Mutating a minibinder against cleavage stimulation factor subunit 77

The target was cleavage stimulation factor subunit 77 from Carex littledalei.

Target sequence: MSKSSSQASSPQEESQRMASVRQVYQKAILIPMHHLDQLRRDYEIFEKSVSQTLAKGLLSEYRPKYNSAKAVYRERKQLIDNIDWNTLAVPPTGSSKVSCYI

Starting binder sequence: SLEKFLRKFASRGFSFSEMRKLLKKAFRFLERNPFPSEETEMRIYQFIKLFIYYLQYNLNAGNGNDDFDAFDFDDDDDDDDDEELLELLEFIFD

Computed backbone of the complex, before any changes:
């Protein structure tokens, strides 16, 4: 824990660094995507490592927003899973159903 | 690893500010394309994780002028070419 080689960090710099990380997580956990649960778990670990007191309030504030994004992803996935390609028009050349660019 | 990730960005001459802009493009891409290929989504997820890890170890990322509110998702500029994002993700995680 106490390494003498970390002399570049002041309390203000560490606070700014943690705020930057928080902002990225708080954006990421609001986006409907498959890996959303993994990002939420990582965010929870991050906030608890910074301050368990602050983590309780922040995680509670963002839980409804995260749950909304998860519900949106679930709804969209059900719509996609219900597509029957045999009843749709001729499949496009080159599999255009998902992102064609990798 | 973080070193390999940063080395690949440095080989393309990308700054941290350009990495942050790429992250914004990745978030917009996921919002517009909720079901990208599994490979593309995994690469974006790994990019997010590596970017966060870089932020935790690099004080330069904490410059006060780099506000995520400047990453306004209400930006209607869809002339951005997703091709650049996808090409860079393929290069970094190839």
């Amino acid at each position: 824990m106490s390494k003498s080689s970390s002399q570049a960090s002041s309390p203000q710099e560490e606070s700014q660094r943690m705020a930057s990380v928080r902002q990225v997580y708080q954006k990421a956990i609001l986006i409907p995507m498959h890996h959303l649960d993994q990002l939420r778990r990582d965010y929870e670990i991050f906030e608890k490592s910074v301050s368990q007191t602050l983590a309780k309030g922040l995680l509670s504030e963002y839980r409804p927003k995260y749950n909304s994004a998860k519900a949106v992803y679930r709804e969209r996935k059900q719509l996609i899973d219900n597509i029957d390609w045999n009843t749709l028009a001729v499949p496009p050349t080159g599999s255009s159903k998902v992102s064609c660019y990798i | 690893s973080l070193e390999k990730f940063l080395r690949k960005f440095a080989s393309r001459g990308f700054s941290f500010s350009e990495m942050r802009k790429l992250l914004k493009k990745a978030f917009r891409f996921l919002e517009r394309n909720p079901f990208p290929s599994e490979e593309t989504e995994m690469r974006i997820y790994q990019f997010i994780k590596l970017f966060i890890y870089y932020l935790q170890y690099n004080l330069n990322a904490g410059n006060g002028n780099d506000d995520f509110d400047a990453f306004d998702f209400d930006d209607d500029d869809d002339d951005d070419d997703d091709e650049e994002l996808l090409e860079l993700l393929e290069f970094i995680f190839d």

All structures and outcomes described here were computed, and none was measured in the laboratory.

Round 1. The starting binder, as the first working design, received L30V+L86N. In helix 2, L30 lay against the target's I31 and M33, while L86 in helix 4 had no lasting target contact. The mutant was expected to be a weaker binder and was dropped. V30 reached only target I31, and the binder shifted, bringing its F71 onto target K27. Valine may have been too short for this hydrophobic patch, although L86N could also have contributed.

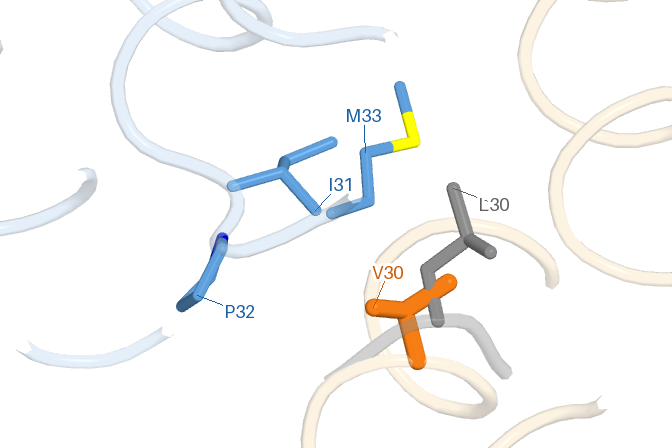
L30V is shown near target I31, P32 and M33, with the old side chain in gray, the new one in orange and target residues in blue. The close-ups each come from a single predicted structure, whose polar contacts are dashed; the text follows the consensus of the predictions, so the two can differ.

Round 2. M42I+G64D changed a helix 3 methionine that rested on target H35 and a loop glycine that grazed target Q16. Predicted binding stayed about level, so the working design was kept. I42 only brushed H35, and D64 had no regular partner, suggesting that neither original contact mattered much.

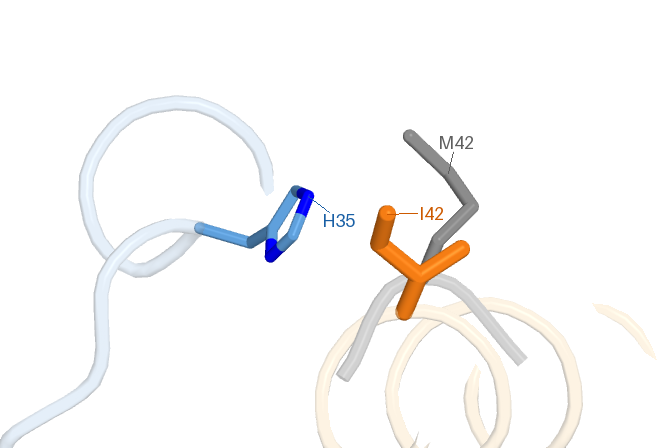
M42I is shown beside target H35.

Round 3. Two loop residues changed in F35D+L59V. F35 had covered the target's Y73, R76, K77 and I80, and L59 had met its A8 and R17. The result was expected to be neither a stronger nor a weaker binder and was not adopted. In a shifted pose, D35 kept target I80 and formed a salt bridge with target K77, while V59 scarcely reached R17. The new charge pair may have offset the lost packing.

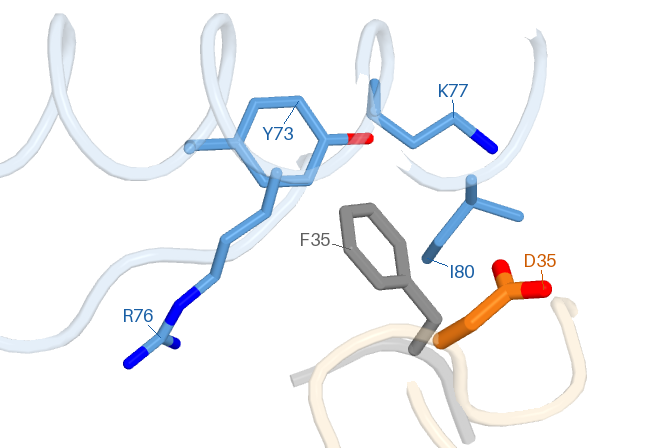
F35D is shown with target Y73, R76, K77 and I80.

Round 4. A70L+F71I altered neighbors in the long loop after helix 3, where A70 had no consistent contact and F71 just grazed target K27. This variant was expected to be a stronger binder and became the working design. L70 settled against target A19 and Q23, and the backbone of I71 hydrogen-bonded to Q23. As the pose moved, binder E31 formed a salt bridge with target K27, binder F68 left Q23 for target Q16, and binder L30 lost target M33. Leucine offers more nonpolar surface than alanine and may have helped seat the loop, but the gain belonged to the pair.

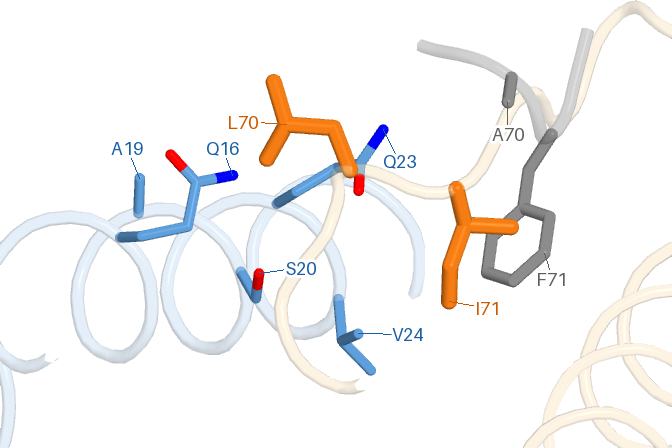
A70L+F71I is shown near target Q16, A19, S20 and Q23, with the old binder laid onto the new pose.

Round 5. F51A+L70F replaced a helix 3 ring that sat on target V24, along with the loop leucine on target A19 and Q23. A weaker binder was expected, and both mutations were discarded. The binder moved, A51 made no lasting contact, F70 kept only Q23, and binder F68 lost its backbone hydrogen bond to target Q16. Either uncovering hydrophobic V24 or fitting a rigid ring in leucine's place could have been responsible.

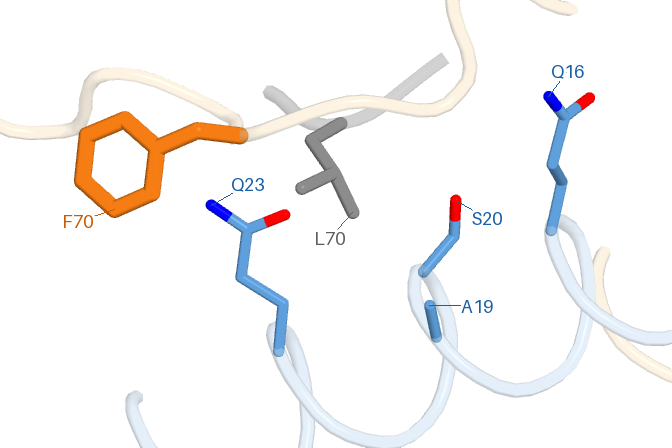
L70F is shown alongside target Q16, A19, S20 and Q23.

Round 6. Next came L30F+E41K. L30 touched target I31, while E41 in helix 3 lay on target M33 and hydrogen-bonded to the backbone of target H34. The pair was expected to give a weaker binder and was set aside. F30 still met I31, but K41 only skimmed target M33 and H35, and the altered pose lacked the salt bridge to target K27. Lysine's charged side chain cannot accept a hydrogen bond as glutamate can, a plausible cause, though the bulk of F30 was another.

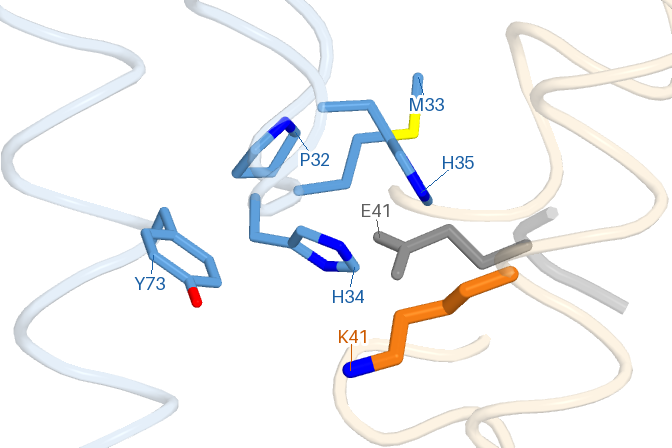
E41K is shown near target M33, H34 and H35.

Round 7. F35I+Q56Y exchanged the loop ring, now on target R76 and I80, and a helix 3 glutamine in faint contact with target R17, V21 and F46. Expected binding hardly moved, and the working design stood. I35 retained only I80, while Y56 leaned on target M18 and F46 and made a backbone hydrogen bond to R17. A gain may have balanced a loss, or both sites may simply have been tolerant.

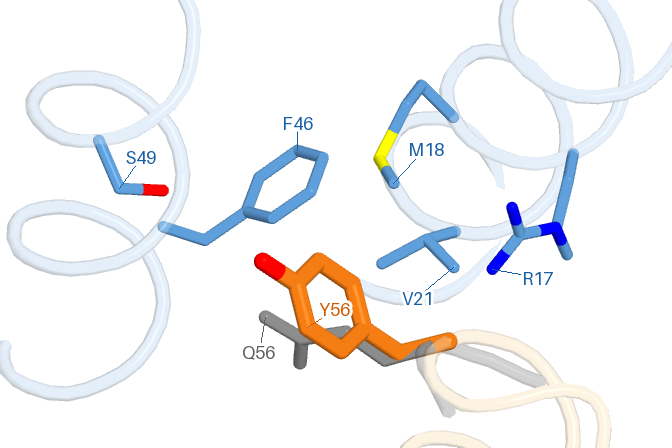
Q56Y is shown among target R17, M18, V21 and F46.

Round 8. In the long loop, N58L+I71K changed an asparagine with no regular target partner and the isoleucine whose backbone bonded to target Q23. The mutant was expected to be a much weaker binder and was rejected. L58 found no partner either, K71 lost the hydrogen bond, and binder F68 slid from target Q16 and R17 to S20 as the pose changed. A backbone bond depends on loop shape, which lysine might have disturbed by attracting the binder's nearby aspartates. An effect of N58L could not be excluded.

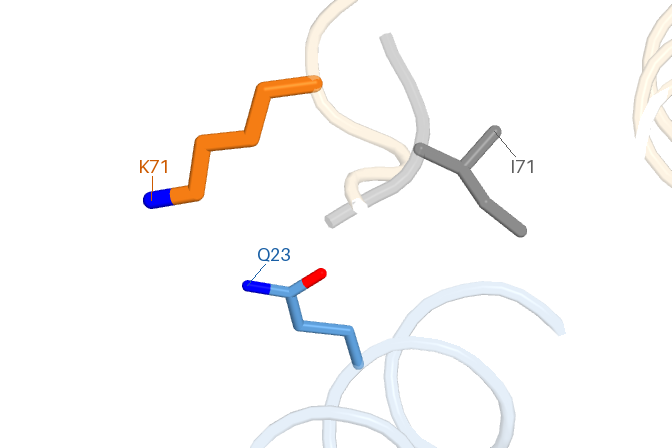
I71K is shown beside target Q23, with the old binder superimposed on the new pose.

Round 9. F27P+D69G replaced a helix 2 ring spanning target V24, K27, A28 and I31, and a loop aspartate that brushed target Q16 and S20. The expectation was a far weaker binder, so neither mutation was kept. The backbone of G69 bonded to S20, but P27 reached only I31, and the repositioned binder lost its salt bridge to K27. Proline lacks the backbone NH that a helix needs and probably distorted helix 2, while glycine may have loosened the loop.

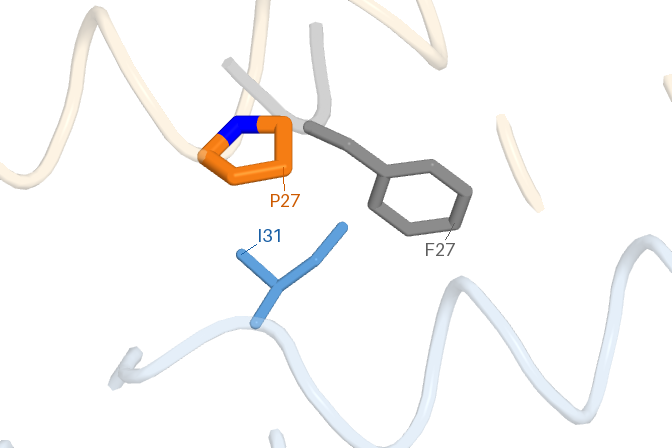
F27P is shown next to target I31, with the old binder overlaid on the new pose.

Round 10. Both mutations of E41Q+K49R lay in helix 3. E41 contacted target M33 and the backbone of target H34, whereas K49, originally paired with target D42, no longer had a steady partner. A stronger binder was expected, and this became the working design, retaining A70L+F71I. Q41 preserved the hydrogen bond to H34, R49 lightly touched D42, and binder L30 regained M33. Glutamine may have supplied the bond without the cost of partly burying a charge, and arginine may have suited acidic D42, but their contributions were not separated.

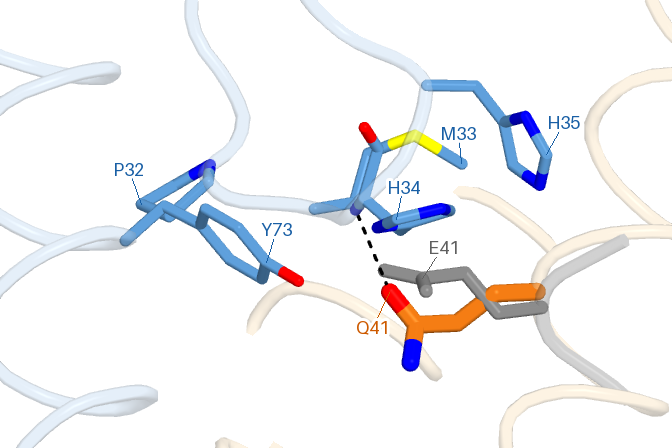
E41Q is shown with target M33, H34 and H35.

Round 11. Also in helix 3, Y45F+I48T changed a tyrosine nestled against target H35, Q38 and L39 and an isoleucine at the fringe of target V24, A28 and L39. The variant was expected to bind about equally well and was not carried forward. Both new residues kept those contacts, and binder E38 gained a hydrogen bond to target H34. The tyrosine hydroxyl appeared dispensable.

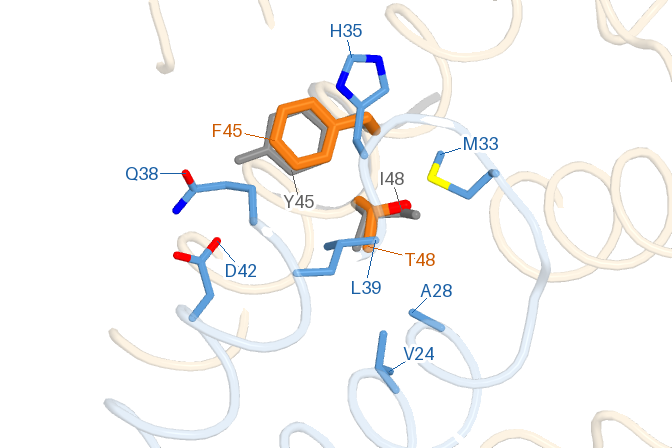
Y45F+I48T is shown facing target V24, A28, H35, Q38 and L39.

Round 12. F35H+L59F revisited the loop residues lying on target R76 and I80 and on target R17, respectively. No real change in binding was predicted, leaving the working design in place. Binder H35 held both partners and added target C100, while F59 stayed on R17. These contacts seemed to demand little of a side chain's exact chemistry.

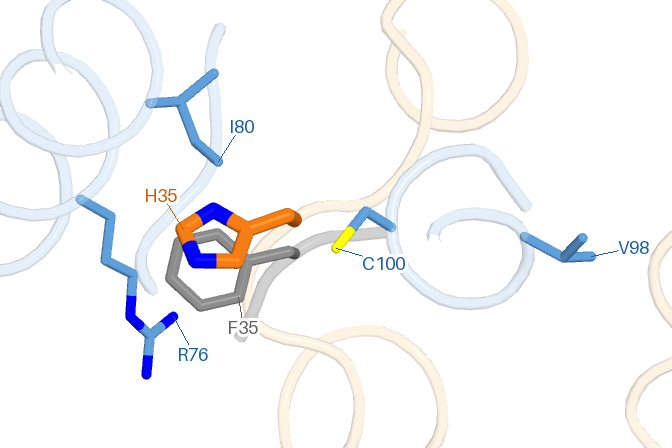
F35H is shown near target R76, I80, V98 and C100.

Round 13. Y45R+F68L removed two aromatic rings. Y45 lay against target H35, Q38 and L39, and loop residue F68 touched target E13 and Q16, with a backbone hydrogen bond to Q16. This design was expected to be a weaker binder and was abandoned. R45 left Q38 and L39 for target M33, H34 and L36, keeping H35, while L68 added target R17 and S20. The accompanying shift cost helix 2 contacts with target V24 and I31. Long, charged arginine may have displaced the helices, although F68L may have shared the blame.

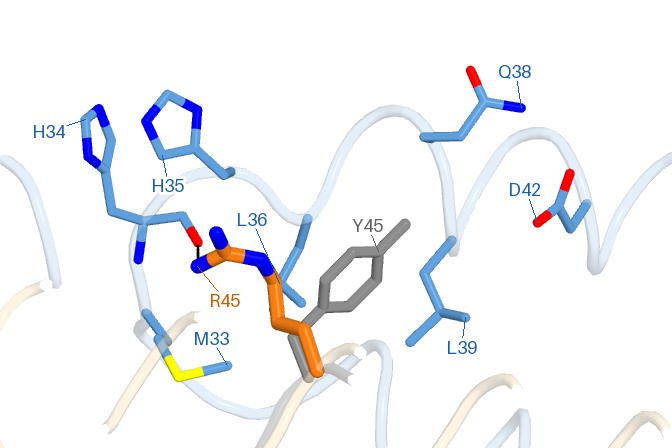
Y45R is shown amid target M33, H34, H35, L36, Q38 and L39.

Round 14. F35Y+D67E made two conservative loop changes, at the ring on target R76 and I80 and at an aspartate without a regular contact. Expected binding was essentially unchanged, and neither was retained. Y35 met the same partners and E67 remained free. Hydrogen bonds appeared elsewhere, to target H34 and S20, but apparently added little.

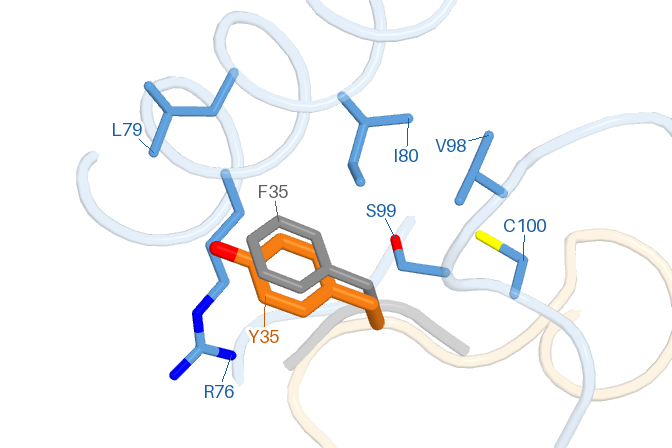
F35Y is shown beside target R76, L79 and I80.

Round 15. In L59I+F68W, the outgoing loop leucine touched target R17, and the phenylalanine touched target E13 and Q16. A binder of similar strength was expected, so the working design remained. I59 merely grazed target Q7, while W68 lay along Q16 and R17 and made a backbone hydrogen bond to target S20. This stretch of target helix seemed able to accommodate a larger ring.

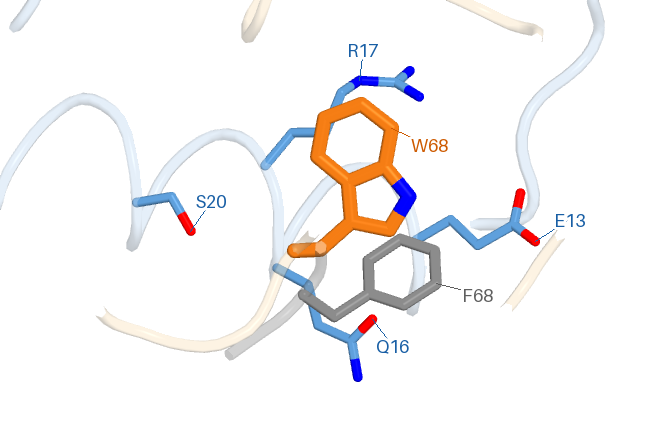
F68W is shown against target E13, Q16, R17 and S20.

Round 16. Q56V+N60Q changed two marginal contacts, those of helix 3 residue Q56 with target R17, V21 and F46 and of loop residue N60 with target Q7. The mutant was expected to be no stronger or weaker and was passed over. V56 rested on V21, and Q60 had no lasting partner. As with tyrosine earlier, closer packing at binder position 56 brought no evident benefit.

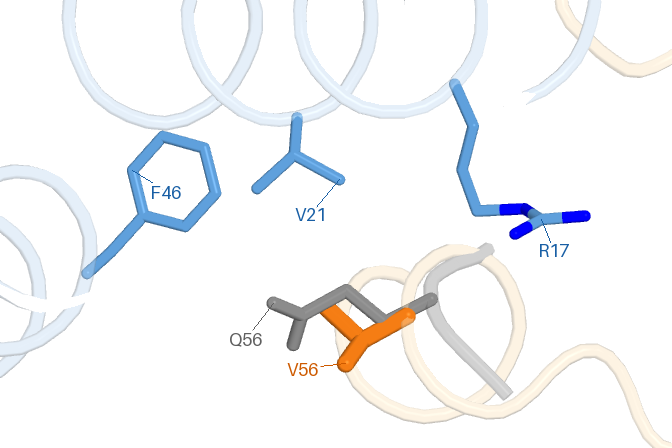
Q56V is shown with target R17, V21 and F46.

Round 17. F27V+Y45Q took a ring from each of helices 2 and 3. F27 covered target V24, K27, A28 and I31, and Y45 covered target H35, Q38 and L39. Predicted binding held roughly steady, and the working design did not change. V27 kept K27 and I31, while Q45 kept H35 and L39 and hydrogen-bonded to the backbone of target H34. Neither ring seemed essential, so the earlier setbacks with proline and arginine probably involved more than losing an aromatic surface.

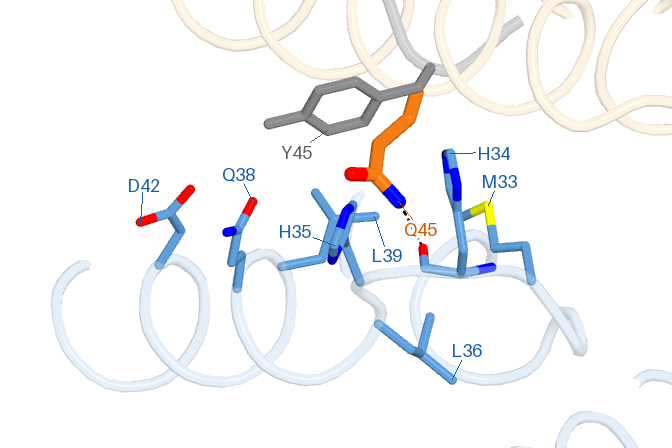
Y45Q is shown near target H34, H35, Q38 and L39.

Round 18. Y45F+L59I combined two earlier mutations, at the tyrosine on target H35, Q38 and L39 and the leucine on target R17. It was expected to be a comparable binder and was not taken up. F45 preserved the tyrosine's contacts, while I59 only brushed R17. This supported the inference that neither the hydroxyl nor the leucine's packing was needed.

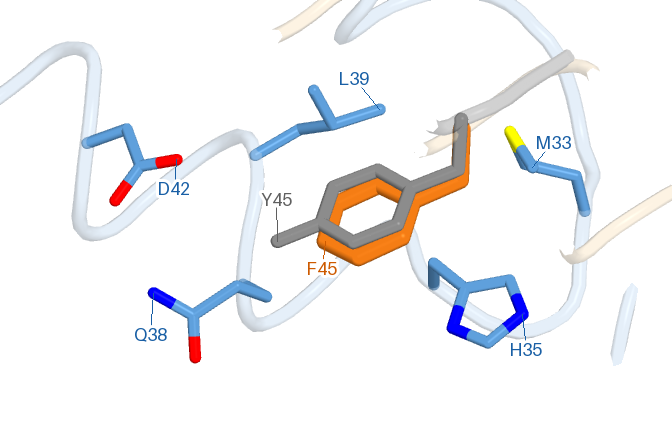
Y45F is shown alongside target H35, Q38 and L39.

Round 19. I52M+D67F replaced a helix 3 isoleucine seated on target V24 and Y25, together with the unengaged loop aspartate. A much weaker binder was expected, and the pair was discarded. M52 kept both partners and added target V21, F67 reached target R17, and binder L55 lost target S20. These contacts did not explain so large a drop. Flexible methionine may have fitted less snugly than branched isoleucine, or the loop may have needed the negative charge that D67E had preserved.

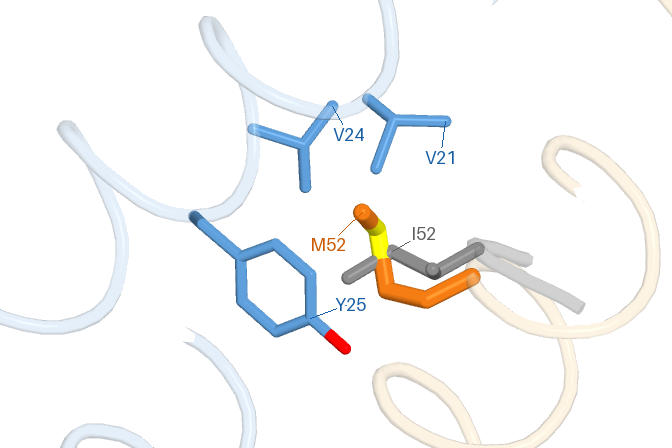
I52M is shown against target V21, V24 and Y25.

The best design overall was the working design from round 10, carrying E41Q+K49R+A70L+F71I. It was expected to be a much stronger binder than the starting design, and its interface was predicted with confidence.

Final binder sequence: SLEKFLRKFASRGFSFSEMRKLLKKAFRFLERNPFPSEETQMRIYQFIRLFIYYLQYNLNAGNGNDDFDLIDFDDDDDDDDDEELLELLEFIFD

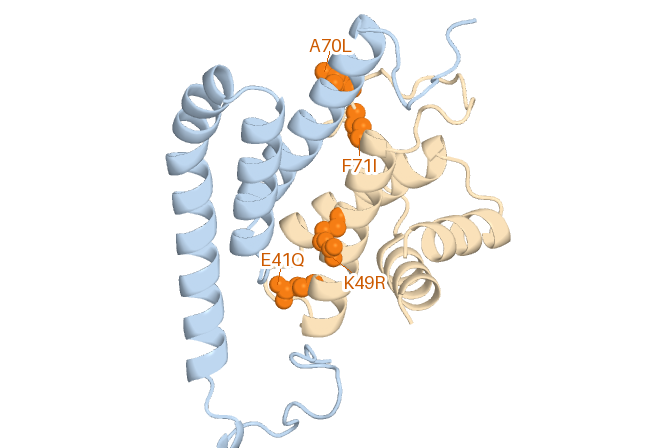
The whole final complex is shown with the target in pale blue, the binder in pale orange and the side chains that differ from the start as orange spheres.

For this target, the predictions favored a largely hydrophobic helical face. Binder L23, F27, L30, I52 and L55 covered the patch formed by target V21, V24, Y25, A28, I31 and M33, with binder Y45 alongside on target H35, Q38 and L39. Among polar residues, the favored combination was neutral Q41, bonded to the backbone of target H34, with R49 near target D42, while binder E31 paired with target K27. In the long loop, the predictions preferred aliphatic L70 and I71 together at target A19 and Q23, and accepted either phenylalanine or tryptophan at position 68.

Binder positions 35, 56 and 59 tolerated varied side chains without predicted gain, position 27 accepted valine, and position 45 accepted phenylalanine or glutamine. The predictions ran most strongly against designs containing proline in helix 2, lysine at 71, or I52M+D67F. They also disfavored those that resized L30, combined F51A with L70F, or placed a positive charge at 41 or 45. Because every mutation came with a partner, each warning about a single position remained an inference. Added contacts alone did not reliably improve predicted binding.